The target is an S-protein homolog from rosids.

Target sequence: MSGSKSRVCYANYMLLLLFSFSLRNELGMAYQEKFLGLGEKVKVNVMNRLGKGQSLSLHCQSKDNDLGQQSVADGGEYGWDFTTNIIGNTLFYCDMGWKSTDQFHFDSYTSTRDHVRCKTDCTWLVAGEGIYGKNDQTGFWEFIYHW

Starting minibinder sequence: DDEDEEELMRLHAVRLAQSNPAFAALIGNGDDLERFDAELLSLEKIGDGRYRAVIRVTDKETGKSEKIRFTVRRQ

Structure prediction before any mutation:
């Protein structure tokens, strides 16, 4: 009779220990993810709104990532994701062209400029008069570059 | 003078929303510019020659309406 109670108590104690261990691991992993996630995940998107069927030649890159040459149809878009640098600036830049003579270079993301305009969604709209950037907090299309 | 500039900017903002394929494409098929009506809801100066415009754009064929928020600059 004593051995039967001891087995049940021991099994319940072991289950509580395993449960406590599992909870500590989950909380520890969740805390580590939040702590190690000091960089922000950002999506940059470039929308071609030139009109008149004009394709946009687009080549975006950073120091460490060359995204390759893209051809963005009129009304189309091209986007990419990255995590910002914890230390220092994150920079992507793009070279664009849409006629044999029309070309434009701009910084599509830099942490020092863009942390006030777009926190996680940095959308650019390429129009005939220039480039608008969307402020993802206010919803305003801000006229950033003119040509 | 500042009042003359503001009036010109009101006209510019409405014209931009009505005739710019970029903004028409945000709410529908952007190549049919006569399809849309634009109503200026507000214009706020935010710097030298810089304004914030809020415009209601209505698709005359569907009756669908959207607010477009954008900045404009002195031409």
């Amino acid at each position: 009779m004593s051995g039967s109670k001891s087995r049940v108590c021991y099994a319940n104690y072991m289950l509580l220990l395993l449960f406590s261990f599992s909870l500590r691991n989950e909380l520890g992993m969740a805390y580590q993810e939040k702590f190690l996630g000091l960089g922000e995940k950002v999506k940059v998107n470039v929308m071609n709104r030139l009109g008149k069927g004009q394709s946009l030649s687009l080549h975006c890159q950073s120091k460490d990532n060359d995204l390759g040459q893209q051809s963005v149809a009129d009304g189309g878009e091209y986007g990419w994701d990255f995590t910002t640098n914890i230390i220092g600036n994150t920079l992507f830049y793009c070279d664009m062209g849409w006629k044999s003579t029309d070309q434009f270079h701009f910084d599509s993301y830099t942490s020092t400029r863009d942390h006030v305009r777009c926190k996680t969604d940095c959308t650019w709209l390429v129009a005939g008069e220039g480039i608008y950037g969307k402020n993802d907090q206010t919803g305003f299309w801000e006229f950033i570059y003119h040509w | 003078d500042d009042e003359d500039e503001e009036e010109l900017m009101r006209l510019h903002a409405v014209r931009l929303a009505q005739s710019n394929p970029a903004f028409a494409a945000l709410i529908g098929n952007g190549d049919d510019l006569e399809r849309f009506d634009a109503e200026l809801l507000s214009l706020e100066k935010i710097g030298d020659g810089r304004y914030r415009a809020v415009i209601r754009v209505t698709d005359k064929e569907t009756g669908k309406s959207e607010k477009i928020r954008f900045t404009v600059r002195r031409q």

None of these binders has been made or tested, so every structure and binding effect is a prediction.

## Variant 1

Q: What does A25I+N29E+T71R do? Binder Ala25 grazes target Arg49, and loop residue Asn29 has no stable contact. Thr71, on the binder's third strand, touches target Glu142 and hydrogen-bonds to the backbones of Trp141 and Phe143.

A: Predicted affinity falls, and the binder cannot be placed reliably. No single mutation can be blamed.

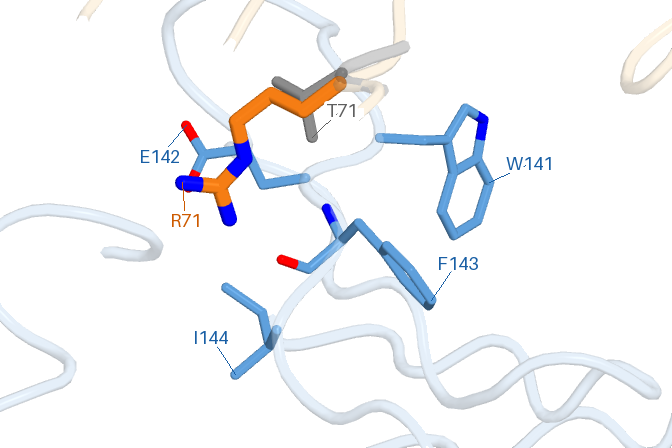
T71R overlaid on the parent's pose, with the old side chain gray, the new one orange, and target Trp141 to Ile144 blue. These views use one predicted model apiece and draw its polar contacts as dashes; the text counts only contacts that most of the models share.

## Variant 2

Q: Arg52, on the binder's second strand, rests against target Phe140. What happens with R52S?

A: Predicted affinity holds level. Ser52 loses the contact and the binder shifts, giving up Thr71's backbone bond while its Glu66 bonds to target Lys134 and Trp141. These gains may offset the losses.

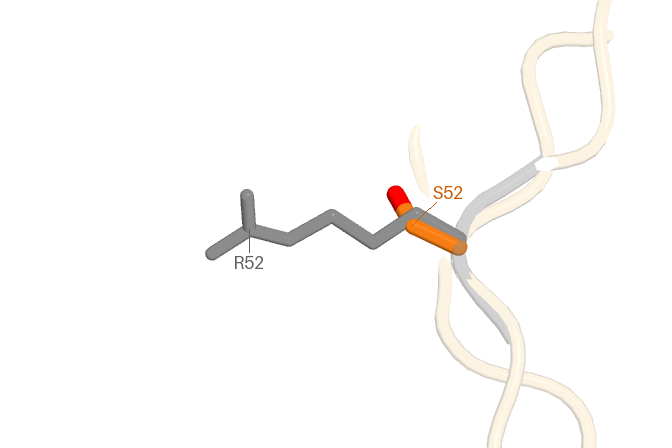
R52S, with the parent overlaid on the new pose.

## Variant 3

Q: How does A22K+L26V+T71R fare? Besides strand residue Thr71, it alters the binder's second helix, where Ala22 touches target Ala127 and Leu26 touches target Leu125 and Trp141.

A: The predicted effect is negative, with no dependable pose. Three contact sites change together, so their shares are unclear.

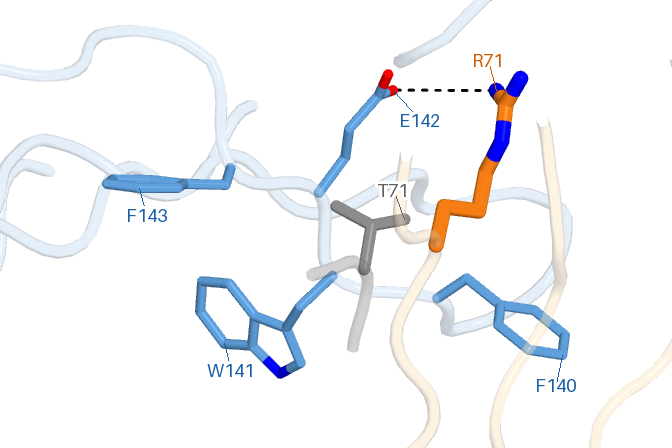
T71R beside target Phe140 to Phe143.

## Variant 4

Q: What about T71R alone, replacing the threonine that lies along target Trp141 to Phe143?

A: The predicted effect is neutral. Arg71 finds no lasting partner, but the binder moves and its Glu66 again reaches target Lys134 and Trp141, perhaps compensating. The accompanying mutations therefore probably contribute to the losses in variants 1 and 3.

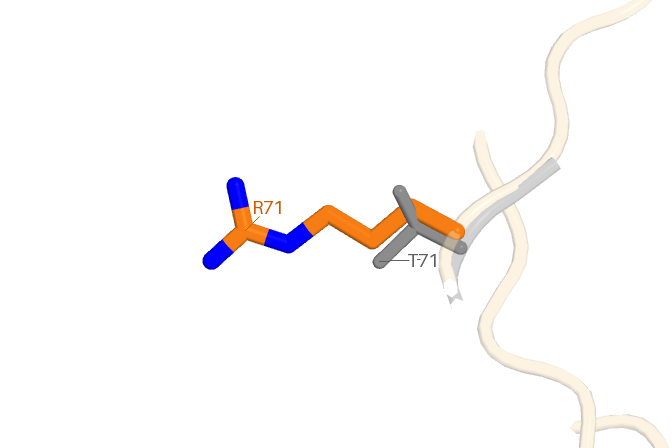
T71R, with the parent overlaid on the new pose.

## Variant 5

Q: Phe23, on the binder's second helix, lies against target Tyr132 and Trp141. What follows from F23T?

A: Predicted affinity falls, and no clear pose emerges. Threonine is probably too small and polar to cover these two aromatic rings.

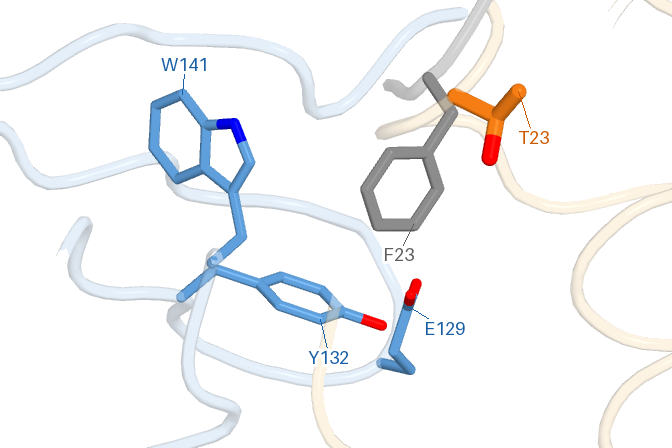
F23T with target Glu129, Tyr132 and Trp141.

## Variant 6

Q: What does M9L+G47S+R52S do? Binder Met9 (first helix) and Gly47 (first strand) lack stable target contacts, while Arg52 meets target Phe140.

A: Predicted affinity is essentially unchanged. As with R52S alone, Ser52 disengages and the pose shifts, pairing binder Glu66 with target Lys134. The other mutations seem to add little.

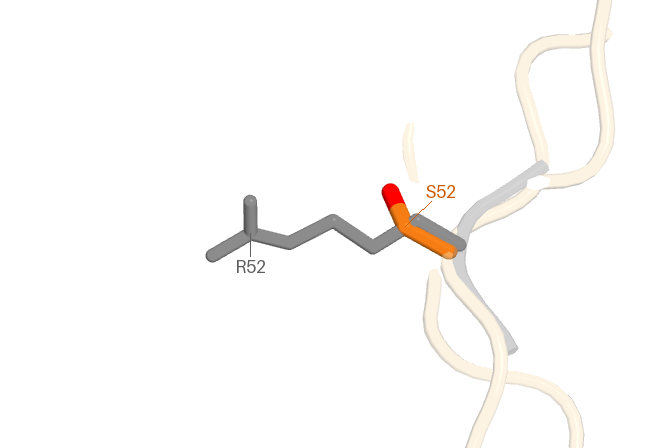
R52S, with the parent superimposed on the new pose.

## Variant 7

Q: Binder Ala22 sits against target Ala127. How does A22Y fare?

A: The predicted effect is negative, and the binder's placement becomes uncertain. A tyrosine ring may not fit where the helix approaches the target so closely.

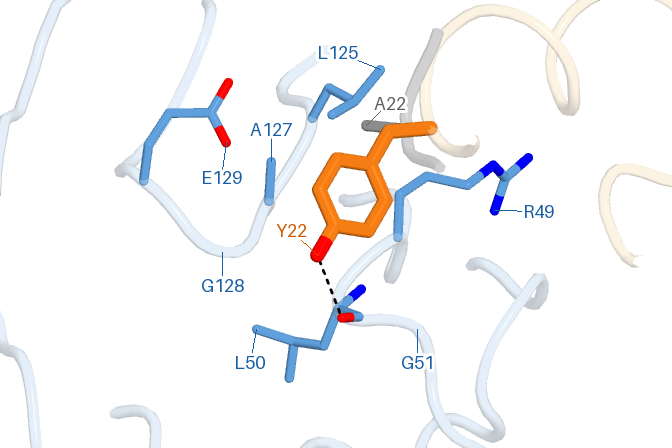
A22Y near target Arg49, Leu125, Ala127 and Glu129.

## Variant 8

Q: What does T71I do at the threonine that touches target Glu142 and bonds to Trp141 and Phe143?

A: Predicted affinity rises sharply, and this becomes the parent sequence. Ile71 gives up the Phe143 bond but keeps the backbone bond to Trp141 and contacts both Phe140 and Glu142 of the target. Binder Arg50 and Arg73 gain salt bridges to target Glu142, and binder Asn20 hydrogen-bonds to target Tyr132. Isoleucine shares threonine's strand-friendly branching, and its larger nonpolar surface probably anchors the strand against Phe140.

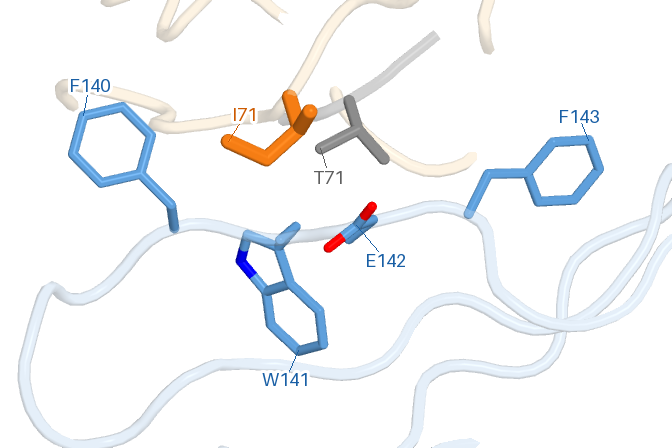
T71I beside target Phe140 to Phe143.

## Variant 9

Q: What comes of L16S+I55V+R74K? Binder Leu16 (first helix), Ile55 (second strand) and Arg74 (a loop) all lack persistent target contacts.

A: The predicted effect is positive, and all three join T71I in the parent sequence. The new residues also stay out of contact, though packing is gained between binder Ala22 and target Ala127, and between binder Asp31 and target Lys52. The benefit seems indirect and cannot be assigned to one mutation.

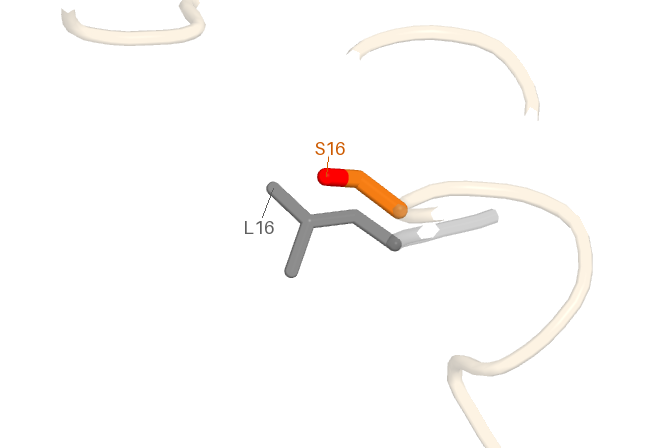
L16S on the binder.

## Variant 10

Q: How does A22S+D31G+I71A fare? Ala22 meets target Ala127, and Ile71 meets target Phe140 to Glu142. Loop residue Asp31 touches target Gly51 and Lys52, bonding to the latter's backbone, near the like-charged Asp74.

A: Predicted affinity falls steeply, leaving no reliable pose. Trimming the loop and strand side chains while making position 22 polar may weaken several anchors at once.

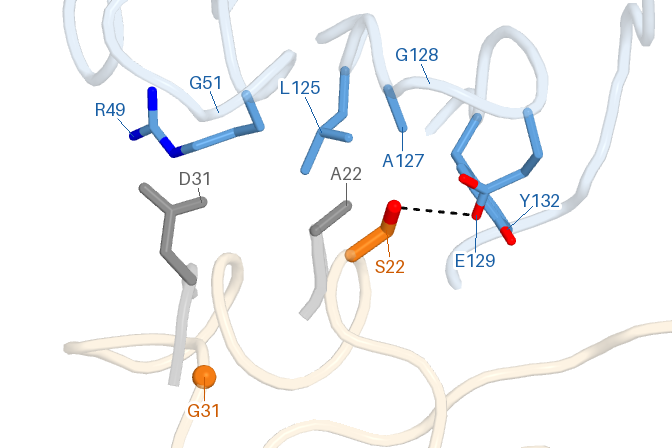
A22S+D31G with target Arg49, Gly51, Ala127 and Tyr132.

## Variant 11

Q: What does G30D+R52S+I71T do? Binder loop residue Gly30 has no stable contact, while Arg52 and Ile71 both touch target Phe140.

A: The predicted effect is strongly negative. None of the new residues engages the target, and the shifted pose separates binder Phe23 from target Trp141. Lost packing around Phe140 is a plausible cause.

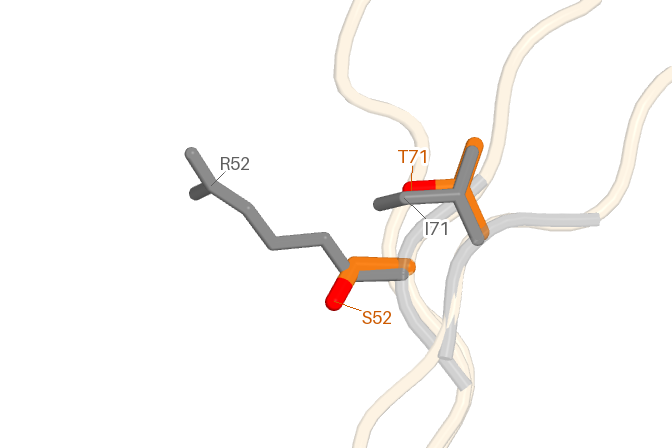
R52S+I71T, with the parent overlaid on the new pose.

## Variant 12

Q: What about A25Y+L26V+D31I? Binder Ala25 touches target Arg49, Leu26 meets target Leu125 and Trp141, and Asp31 meets target Gly51 and Lys52.

A: There is a large fall in predicted affinity. Tyr25 still touches Arg49, but Val26 and Ile31 lose their partners, as does binder Ala22. Valine may be too short, although its role is not isolated.

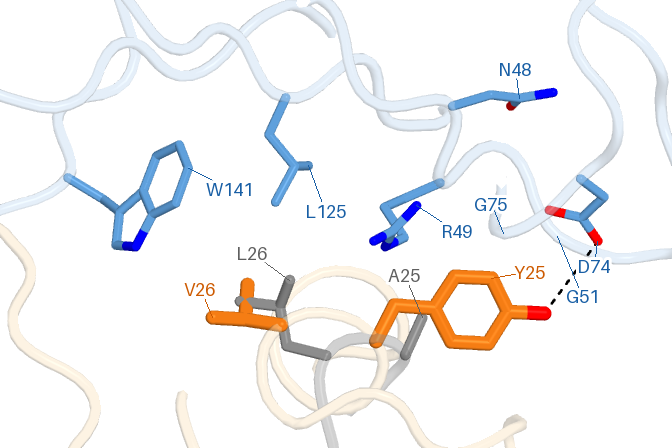
A25Y+L26V with target Arg49, Leu125 and Trp141.

## Variant 13

Q: What does L26F do at the leucine lying against target Leu125 and Trp141?

A: Predicted affinity falls markedly. Phe26 holds neither contact, and binder Ala22, Phe23 and Asp31 also lose packing. Since valine disengages too, the site seems to need leucine's shape as well as its hydrophobicity.

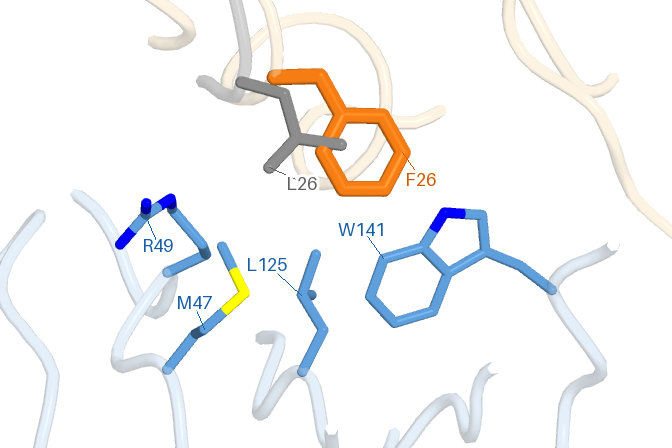
L26F with target Met47, Arg49, Leu125 and Trp141.

## Variant 14

Q: Binder Ile71 rests on target Phe140 and Glu142. What happens with I71T alone?

A: A strongly negative effect is predicted. Thr71 keeps the Glu142 contact and the backbone bond to target Trp141 but misses Phe140, and binder Arg73 loses its salt bridge. This supports a role for nonpolar packing beyond backbone pairing.

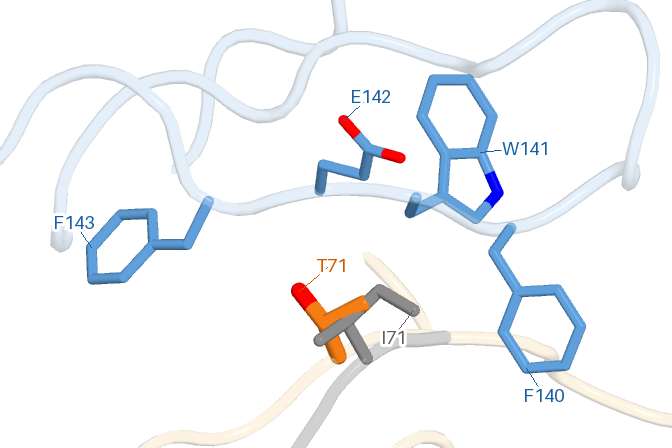
I71T beside target Phe140 to Phe143.

## Variant 15

Q: How does F23L+R50K+R52A fare? Phe23 contacts target Tyr132 and Trp141. On the binder's second strand, Arg50 forms a salt bridge with target Glu142 and Arg52 touches target Phe140.

A: Predicted affinity falls a long way. Leu23 retains only Tyr132 and Lys50 scarcely reaches Glu142, while Ala52 still meets Phe140. The smaller side chains at 23 and 50 may both contribute.

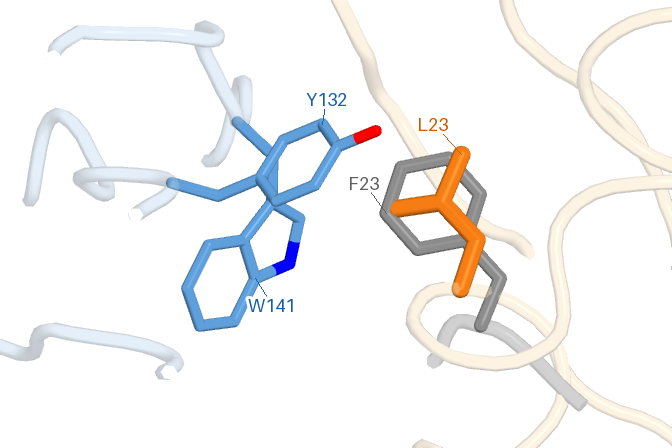
F23L with target Tyr132 and Trp141.

## Variant 16

Q: What does I71Y do at the isoleucine lying along target Phe140 to Glu142?

A: The predicted effect is negative. Tyr71 lies against target Phe143 instead, without the backbone bond, and the displaced binder loses the contact between its Phe23 and target Trp141. The ring is probably too bulky for the original strand pairing.

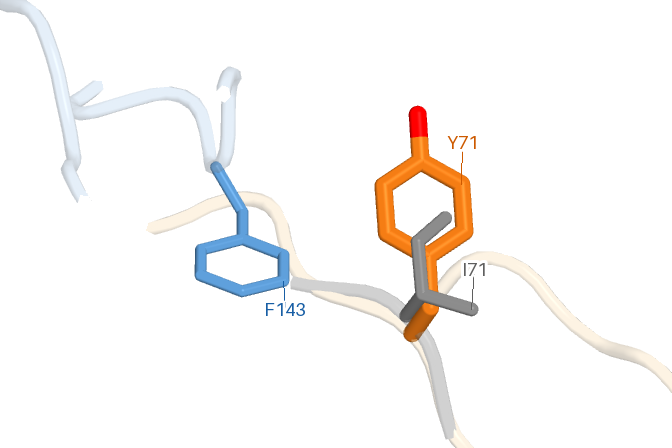
I71Y with target Phe143, the parent overlaid on the new pose.

## Variant 17

Q: What about A22K alone, at the alanine facing target Ala127?

A: Predicted affinity falls sharply. Lys22 keeps that contact and adds a salt bridge to target Glu129, but binder Asn20, Ala25 and Asp31 each lose an interaction. As with tyrosine, extra bulk probably unseats the helix, outweighing the charge pair.

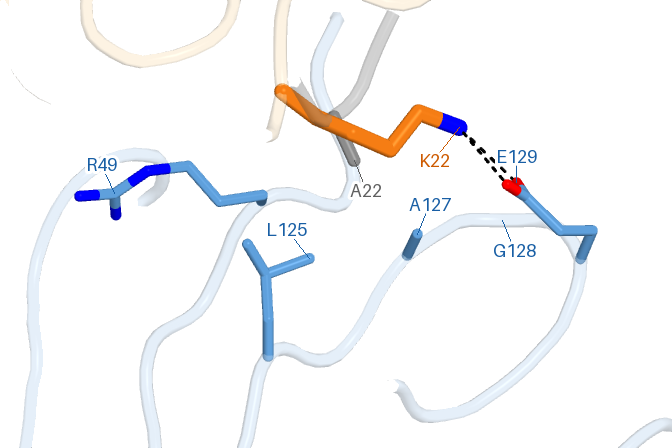
A22K with target Arg49, Ala127 and Glu129.

## Variant 18

Q: Binder Arg52 lies against target Phe140. What follows from R52Q?

A: The predicted effect is strongly negative. Gln52 disengages and the binder shifts, losing contacts at its Asn20, Phe23 and Asp31. Arginine's long side chain probably helps hold the pose against the ring. R52S may be neutral in the starting sequence because that interface has less to lose.

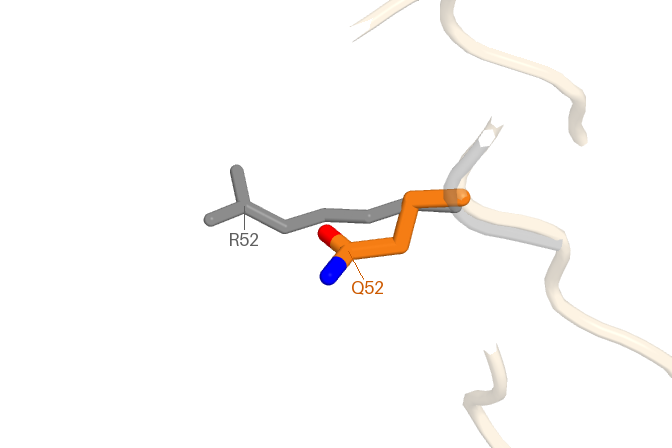
R52Q, with the parent overlaid on the new pose.

## What the predictions favor

The best design is variant 9, carrying L16S+I55V+T71I+R74K, with predicted affinity far above the start.

Its sequence: DDEDEEELMRLHAVRSAQSNPAFAALIGNGDDLERFDAELLSLEKIGDGRYRAVVRVTDKETGKSEKIRFIVRKQ

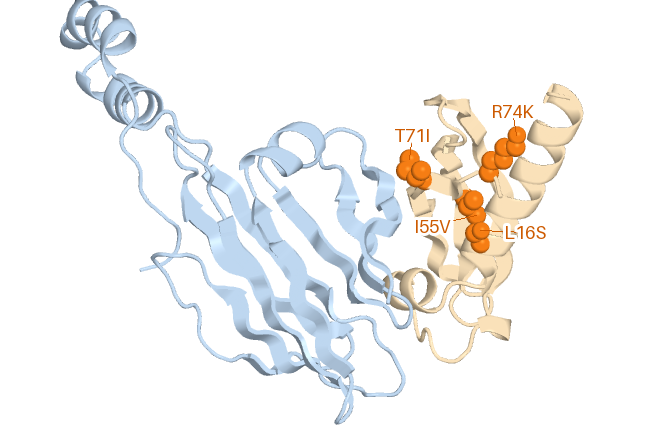
The final complex, with the target pale blue, the binder pale orange and the mutated side chains as orange spheres.

The predictions favor a binder strand that pairs with the backbone of target Trp141 through positions 69 and 71. Position 71 is best served by branched, nonpolar isoleucine, which joins binder Arg52, Val54 and Arg69 around target Phe140. Binder Arg50 and Arg73 supply positive charge for target Glu142.

On the second helix, they favor small Ala22 against target Ala127, aromatic Phe23 against target Tyr132 and Trp141, and Leu26 against target Leu125 and Trp141. Binder loop residues Asn20 and Asp31 add hydrogen bonds, though neither is varied alone.

They disfavor bulk at binder position 22, smaller side chains at 23, a ring at 26, glutamine at 52, and threonine or tyrosine in place of Ile71. A new salt bridge is not expected to help if it costs the surrounding contacts.